# An antibody Fv against a Mesorhizobium DUF3606 protein

A glutamate sits beside an arginine at the start of a helix in the target, a DUF3606 domain-containing protein from an unclassified Mesorhizobium. Every structure and outcome here is a computational prediction, untested by experiment.

Target: MQLPSTSLGYPYDVEAFGEKHGISREAAEVILHTNGPSRQKCDSAARSFVDFRNLREATVKPPAPSIK

Starting Fv: VH: EVQLVQSGAEVKKPGSSVKVSCKASGGIFILDRISWVRQAPGQGLEWMGGIILFFDATNYAQKFQGRVTITADESTSTAYMELSSLRSEDTAVYYCARKDLKDPDISPSWGQGTLVTVSS VL: NFMLTQPHSVSESPGKTVTISCTRSSGSIGDFNVFWYQQRPGSAPTTVIYRNNKRPSGVPDRFSGSIDSSSNSASLTISGLKTEDEADYYCQSYDFGLTYYVFGGGTKLTVL

In silico complex, binder last:
Amino acid sequence: MQLPSTSLGYPYDVEAFGEKHGISREAAEVILHTNGPSRQKCDSAARSFVDFRNLREATVKPPAPSIK
Amino acid sequence: EVQLVQSGAEVKKPGSSVKVSCKASGGIFILDRISWVRQAPGQGLEWMGGIILFFDATNYAQKFQGRVTITADESTSTAYMELSSLRSEDTAVYYCARKDLKDPDISPSWGQGTLVTVSS
Amino acid sequence: NFMLTQPHSVSESPGKTVTISCTRSSGSIGDFNVFWYQQRPGSAPTTVIYRNNKRPSGVPDRFSGSIDSSSNSASLTISGLKTEDEADYYCQSYDFGLTYYVFGGGTKLTVL
């Protein structure tokens, strides 16, 4: 069952969720809004966001010294 | 440091469409919230809508629902706003603005603005 | 949807302090971050306060932001006013899940 457009039933406090996953409050709000009321879906989505961010930061940061 | 560079000024006739681009440099574009904000002459700032590519999330202000389309292309780090069925009241400067969702300590940044003039 | 209400204009002398209010019509001001933008004539807006009370690099510490839950409002305070502070100021906030952004109507600051 989908939540209505009102603020009913967020499975986590927004600040606590952001702290739990090390994400901004704004990212936490988007994830909770989109994936609630399920805690499992919210945690899974947050892990996906964090995993993608970490992968991209590894590829964007200065490359290892060239072998050439 | 993130920079946002918008396409140049446009003059349009009523009933036509306009598509404004906003190219981002720096940051991780797919994780950014890109918003479009307009300002009619002598008026305040008005939010039109925004997009977050990572979440496939696009939202529009009700006033523009049905006339505005916001898209983005990660390969070119470019967001687009298309406004259709133009009227003289749509004459405004159109801004893109960016909020970084991954780092809470990065402040929002703004594009330079694109003047769109709708005249017969 | 909600509104953010600002005074149309404020004025004060150089060296003095001004406070610009931003009142939220529905929902709690403290539940959603508030942003403040400065716009000089002919220029794009720039951020002077983000996330209620944080200053971007390069913004002087005489700019400060605060939240007052009892009046459901945010405030931008500018102390030690300088003539260069003369500009339009907008507050901005959002609603659940960043689905909707709202700007205040703007405040023209005159430094006499």

Numbering is sequential along each chain and follows no antibody scheme. At the start, the light chain meets that charged pair, target Glu26 and Arg25, while the heavy chain covers the hydrophobic target residues Phe49 and Phe52. Each variant is made from, and compared with, the best design so far: the incumbent.

## CDR-H3 and the light-chain loops

Heavy-chain p.Phe54Trp + p.Leu101Asn + light-chain p.Phe96Glu underperforms badly in silico. In the incumbent, these positions respectively touch target Phe49 and Phe52, make a backbone hydrogen bond with target Ser24, and rest on target Tyr10. The variant cannot be placed reliably, and the three effects cannot be separated.

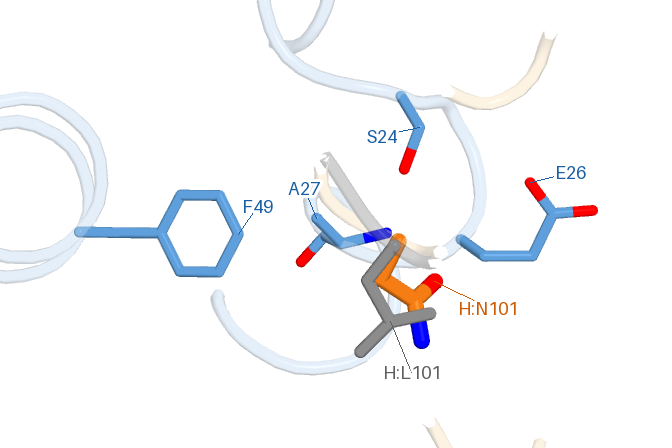
Heavy-chain p.Leu101Asn is laid onto the incumbent's pose, with the old side chain gray, the new one orange, and target Ser24, Glu26, Ala27 and Phe49 blue. Each close-up shows one of several predicted models, with close polar atoms joined by dashes; the text counts only contacts that most of the models share.

Heavy-chain p.Leu101Val + light-chain p.Asp95Thr + p.Gly97Arg underperforms. Valine keeps the backbone bond with target Ser24, threonine gives up a faint contact with target Glu29, and arginine settles against target His33. Light-chain Thr99 loses that histidine, and light-chain Arg51 loses its salt bridge to target Glu26, either of which may contribute.

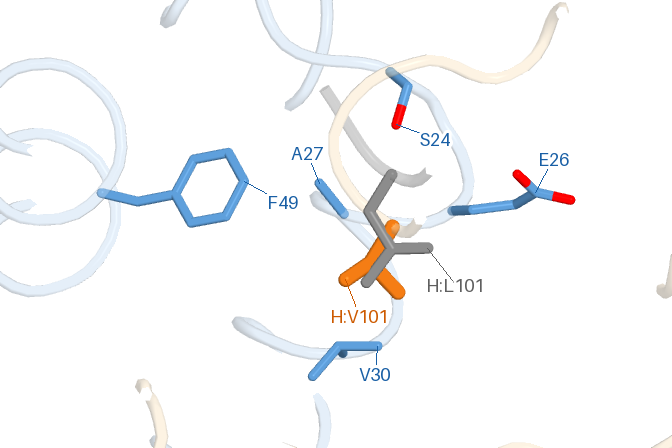
Heavy-chain p.Leu101Val appears with target Ser24, Glu26 and Phe49.

Light-chain p.Asn33Gln outperforms the incumbent in silico and is carried forward. The longer CDR-L1 amide trades a hydrogen bond to target Glu26 for packing against target Arg25, while light-chain Phe96 picks up target Pro4. The added packing may outweigh the lost bond.

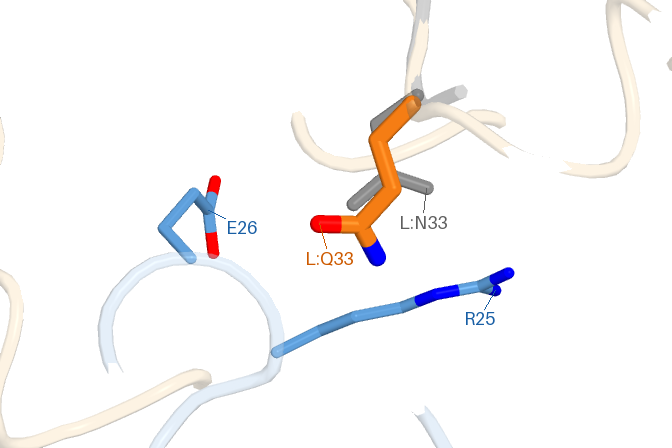
Light-chain p.Asn33Gln is shown with target Arg25 and Glu26.

With light-chain p.Gly97Ala, the design underperforms. This CDR-L3 glycine now makes a backbone hydrogen bond with target Glu29, whereas alanine only grazes target His33. New contacts form elsewhere, but light-chain Leu98 loses target Val30. The loop probably needs glycine's small size or backbone freedom.

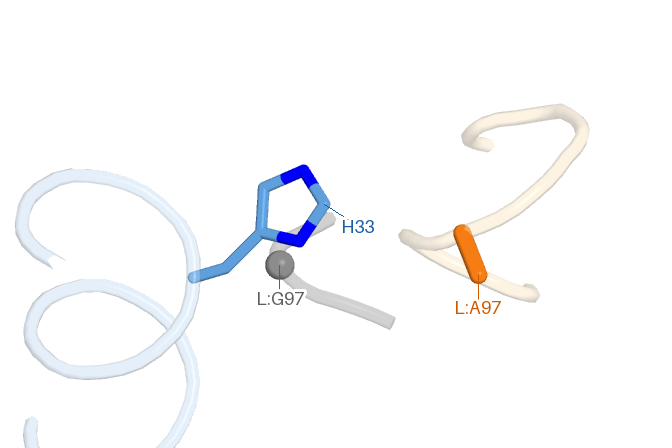
Light-chain p.Gly97Ala appears with target His33, the old binder laid onto the new pose.

Light-chain p.Phe96Gly underperforms too. The ring lies against target Leu3, Pro4, Ser5 and Tyr10, while glycine merely brushes Tyr10. Light-chain Gly97 also loses its bond with target Glu29, suggesting that consecutive glycines loosen the loop.

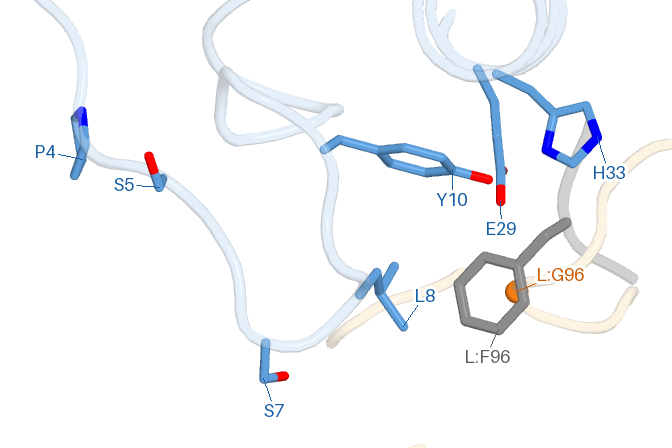
Light-chain p.Phe96Gly is drawn with target Pro4, Ser5, Tyr10 and Glu29.

## CDR-H1 and the aromatic patch

The variant heavy-chain p.Leu31Trp + light-chain p.Phe32Glu + p.Leu98Tyr underperforms by a wide margin and has no trustworthy pose. Originally, heavy-chain Leu31 meets target Phe49, Phe52 and Arg53, light-chain Phe32 grazes target Arg25, and light-chain Leu98 covers target Glu26 and Val30. Two bulky replacements might crowd the interface, though neither is tested alone.

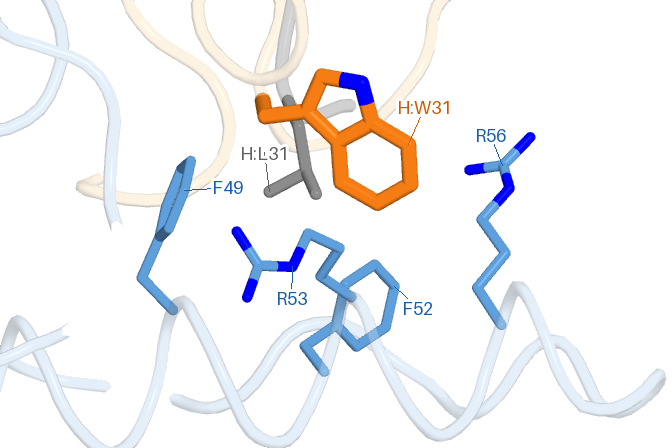
Heavy-chain p.Leu31Trp appears with target Phe49, Phe52, Arg53 and Arg56.

Heavy-chain p.Leu31Ile underperforms in silico. Isoleucine touches the same three target residues, so local contacts do not explain the result. Its branching near the backbone may disturb the wider fit: losses elsewhere include the bridge from light-chain Arg51 to target Glu26.

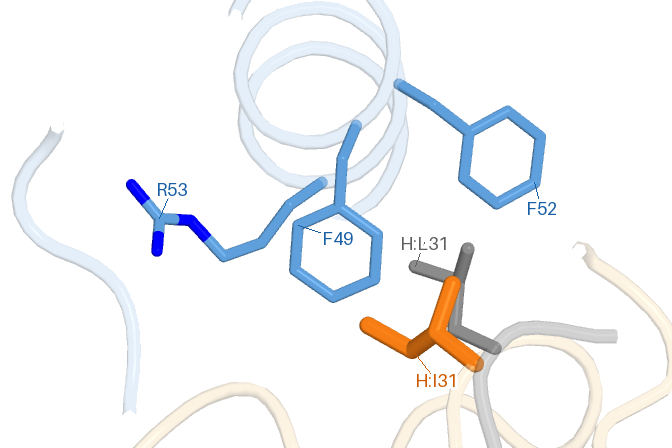
Heavy-chain p.Leu31Ile is shown with target Phe49, Phe52 and Arg53.

## The light chain along the Glu26 helix

Light-chain p.Gln33Glu + p.Arg51Val + p.Gly97Val underperforms severely. Glutamate still lies against target Arg25, but the valines give up the salt bridge to target Glu26 and the backbone bond with target Glu29. Heavy-chain Arg33 and Lys99 pair with that Glu26 instead, without rescuing the design.

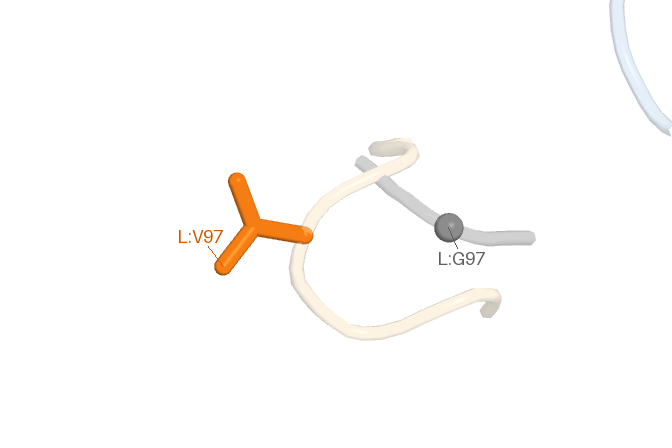
Light-chain p.Gly97Val is shown with the old binder laid onto the new pose and no target residue close enough to draw.

On its own, light-chain p.Leu98Lys greatly underperforms. Leucine packs against target Glu26 and Val30, whereas lysine finds no lasting partner. The pose shifts, and light-chain Arg51 and Gly97 lose their polar contacts. A charged tip is costly to bury, so this site likely needs a hydrophobic anchor.

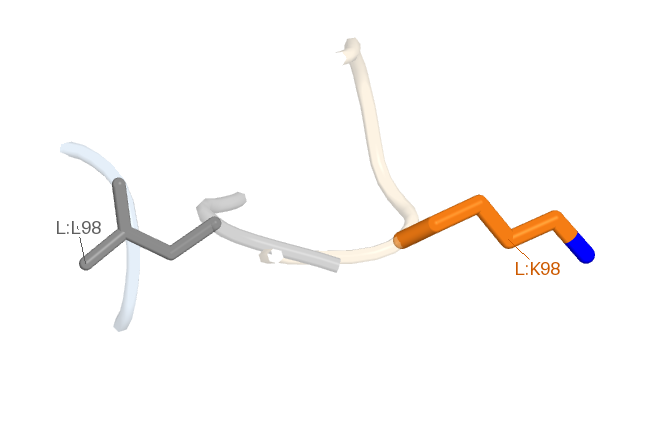
Light-chain p.Leu98Lys appears with the old binder laid onto the new pose and no target residue within drawing range.

Light-chain p.Asp31Tyr + p.Phe96Ile + p.Gly97Ser underperforms heavily, with no dependable pose. The original residues supply backbone bonds with target Arg25 and Glu29, plus packing on the target's N-terminal stretch. Given the alanine result, losing glycine is a plausible cause.

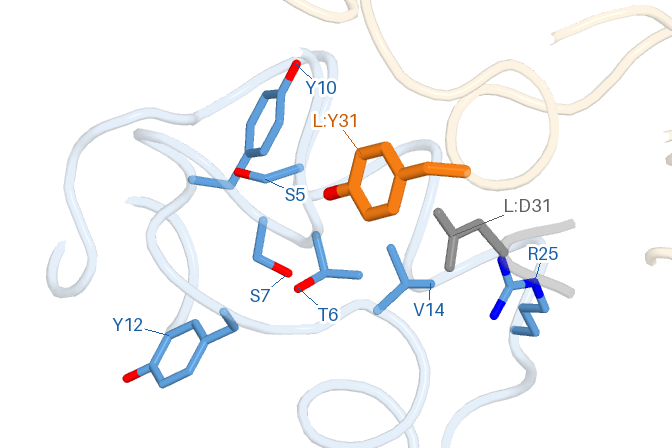
Light-chain p.Asp31Tyr is drawn with target Tyr10, Val14 and Arg25.

Heavy-chain p.Phe54Ile + light-chain p.Leu98Tyr + p.Thr99Ile also underperforms by far. It alters packing on target Phe49 and Phe52, packing on target Glu26 and Val30, and a marginal contact with target His33. Disturbing two hydrophobic patches together may be too much, but the pose is too uncertain to tell.

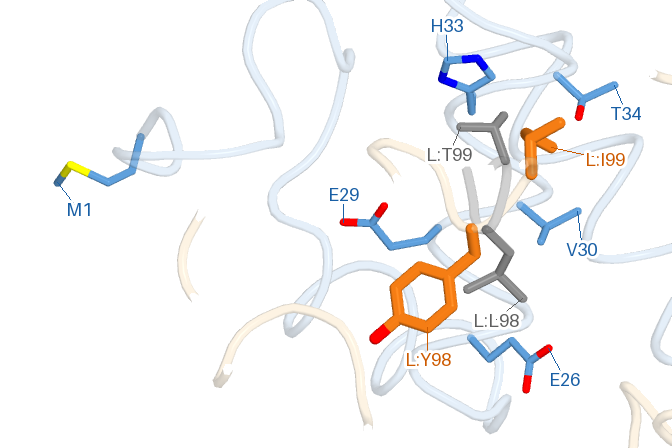
Light-chain p.Leu98Tyr + p.Thr99Ile appears with target Glu26, Val30 and His33.

## CDR-H3 and the rim of the site

With heavy-chain p.Asp103Tyr, the design outperforms in silico and becomes the incumbent. Aspartate has no persistent contact, while tyrosine packs against target Arg53 and Glu57 and hydrogen-bonds to the latter. A ring with a hydroxyl plausibly suits these long side chains, offering surface to their stems and a donor to the carboxylate. Meanwhile, light-chain Phe96 lets go of target Pro4 and Ser5.

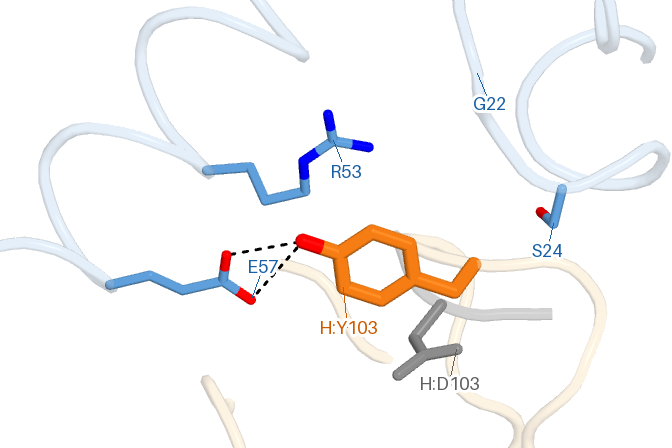
Heavy-chain p.Asp103Tyr is shown with target Arg53 and Glu57.

Light-chain p.Asp31Tyr alone ties with the incumbent and is not kept. The backbone bond with target Arg25 survives, and tyrosine adds packing on target Val14 and a hydrogen bond to target Glu29. Extra contacts do not always mean better predicted binding.

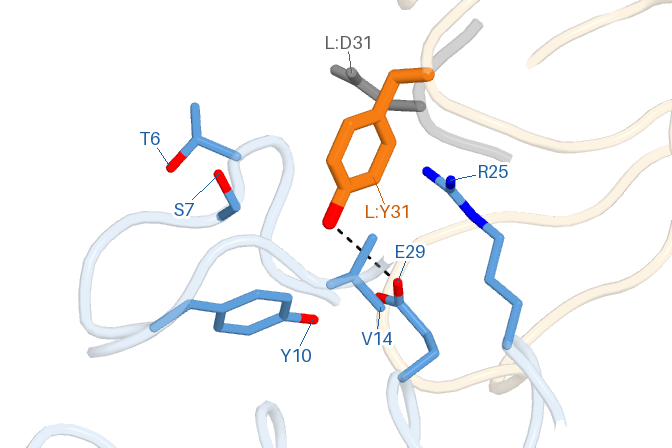
Light-chain p.Asp31Tyr appears with target Val14, Arg25 and Glu29.

Heavy-chain p.Phe55Val + p.Leu101Ala + light-chain p.Asp95Gly underperforms drastically, and its placement is unreliable. In the incumbent, the phenylalanine covers target Val30, Ile31 and Phe49, the leucine has backbone bonds with target Ser24, and the aspartate skims target Glu29. Shrinking all three probably leaves hydrophobic surface uncovered.

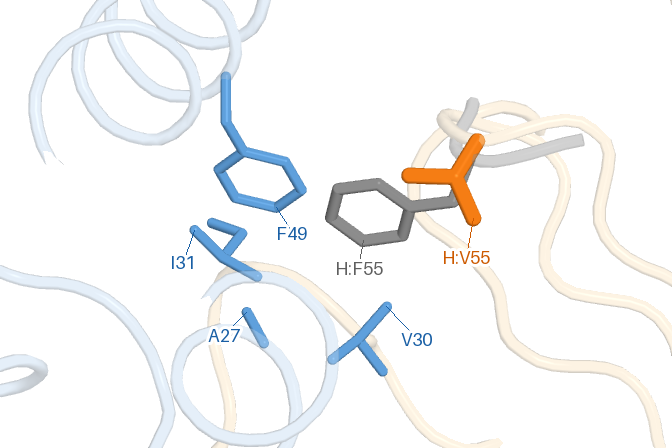
Heavy-chain p.Phe55Val is laid onto the incumbent's pose beside target Val30, Ile31 and Phe49.

Light-chain p.Phe96Ser performs about level with the incumbent, which stays. The ring by now packs only on target Tyr10, and serine lightly touches that residue and others nearby. Unlike glycine earlier, serine has little packing to lose and may keep the loop better ordered.

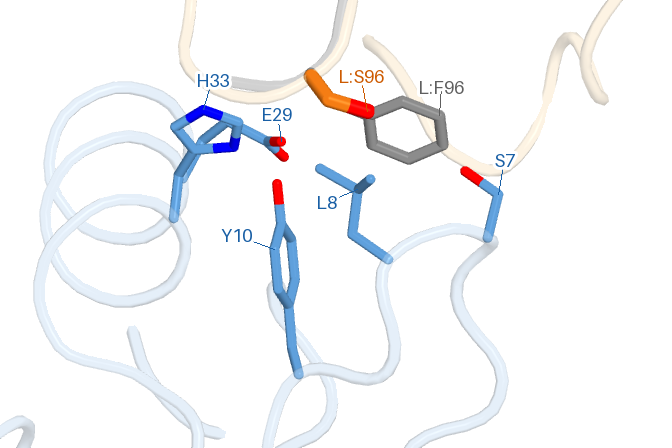
Light-chain p.Phe96Ser is drawn with target Leu8, Tyr10, Glu29 and His33.

## Both chains across the helical face

Heavy-chain p.Ala57Lys + light-chain p.Gln33Asn + p.Phe96Ser outperforms in silico, and all three mutations are carried forward. The CDR-H2 lysine reaches target Val30, where alanine had no stable contact. The restored asparagine hydrogen-bonds to target Glu26 again, and serine only brushes target Tyr10. Target Glu26 also gains a salt bridge from heavy-chain Lys99 and a hydrogen bond from light-chain Tyr94. This network may explain the improvement, but no single mutation can take the credit.

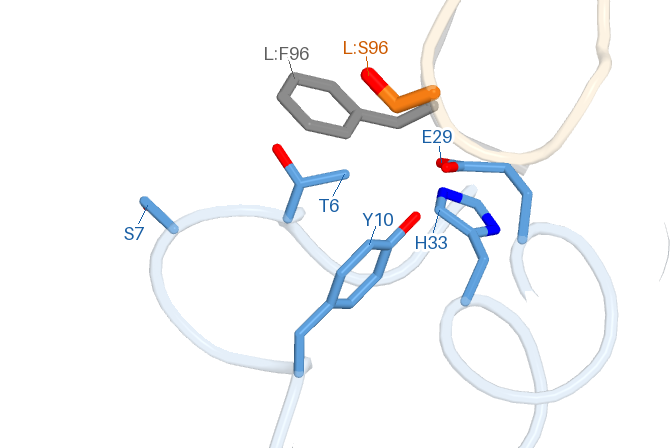
Light-chain p.Phe96Ser appears with target Tyr10, Glu29 and His33.

Heavy-chain p.Leu31Phe roughly matches the incumbent and is not adopted. The ring keeps leucine's contacts with target Phe49, Phe52 and Arg53 and adds target Arg56. The patch seems to accept the extra size without rewarding it.

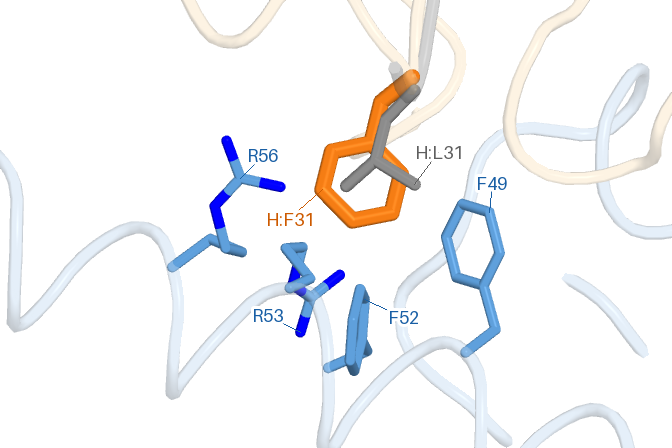
Heavy-chain p.Leu31Phe is shown with target Phe49, Phe52, Arg53 and Arg56.

Heavy-chain p.Lys99Arg + light-chain p.Asn33Tyr + p.Ser96Gly underperforms sharply. Arginine keeps the bridge to target Glu26, but tyrosine swaps the hydrogen bond there for packing on target Glu15 and Arg25. Glycine, like serine, makes only glancing contacts. Light-chain Gly30 and Gly97 lose their backbone bonds with the target, the latter echoing the earlier glycine at light-chain position 96.

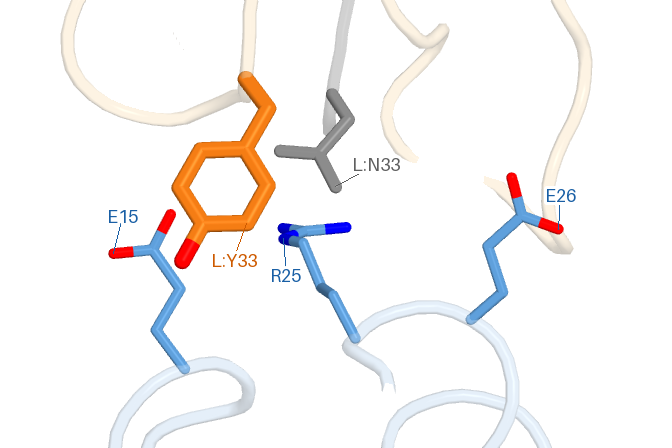
Light-chain p.Asn33Tyr is drawn with target Glu15, Arg25 and Glu26.

## What the target wants

The best design carries heavy-chain p.Ala57Lys + p.Asp103Tyr + light-chain p.Phe96Ser. It far outperforms the start in silico, with a confidently predicted interface.

Final Fv: VH: EVQLVQSGAEVKKPGSSVKVSCKASGGIFILDRISWVRQAPGQGLEWMGGIILFFDKTNYAQKFQGRVTITADESTSTAYMELSSLRSEDTAVYYCARKDLKYPDISPSWGQGTLVTVSS VL: NFMLTQPHSVSESPGKTVTISCTRSSGSIGDFNVFWYQQRPGSAPTTVIYRNNKRPSGVPDRFSGSIDSSSNSASLTISGLKTEDEADYYCQSYDSGLTYYVFGGGTKLTVL

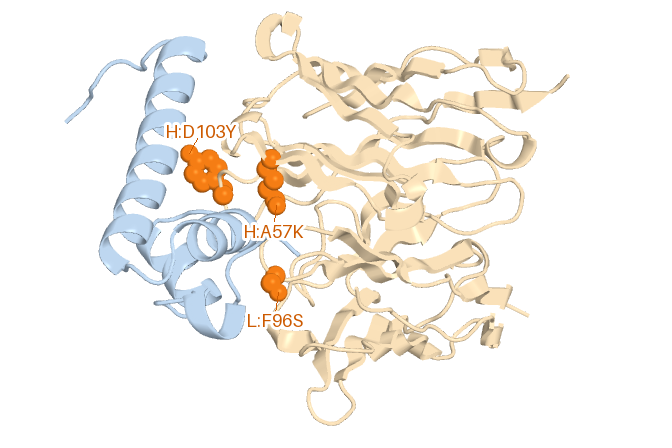
The whole complex shows the target pale blue, the binder pale orange, and side chains that differ from the start as orange spheres.

The predictions favor hydrophobic cover over target Val30, Ile31, Phe49 and Phe52, supplied chiefly by heavy-chain Leu31, Phe54 and Phe55 and light-chain Leu98. The two phenylalanines are only mutated in combinations, so their individual importance is less certain. Beside this patch, tyrosine is favored over aspartate at heavy-chain position 103, facing target Arg53 and Glu57.

Around target Glu26, the favored design places a positive charge and hydrogen-bond donors: heavy-chain Lys99 with light-chain Asn33 and Tyr94. Which amide suits light-chain position 33 appears to depend on the rest of the design. Backbone hydrogen bonds link heavy-chain Leu101 to target Ser24, light-chain Gly30 and Asp31 to target Arg25, and light-chain Gly97 to target Glu29.

The predictions argue against a side chain at light-chain position 97, glycine at light-chain 96, lysine at light-chain 98 and isoleucine at heavy-chain 31. They also disfavor most attempts to replace several contacting residues at once.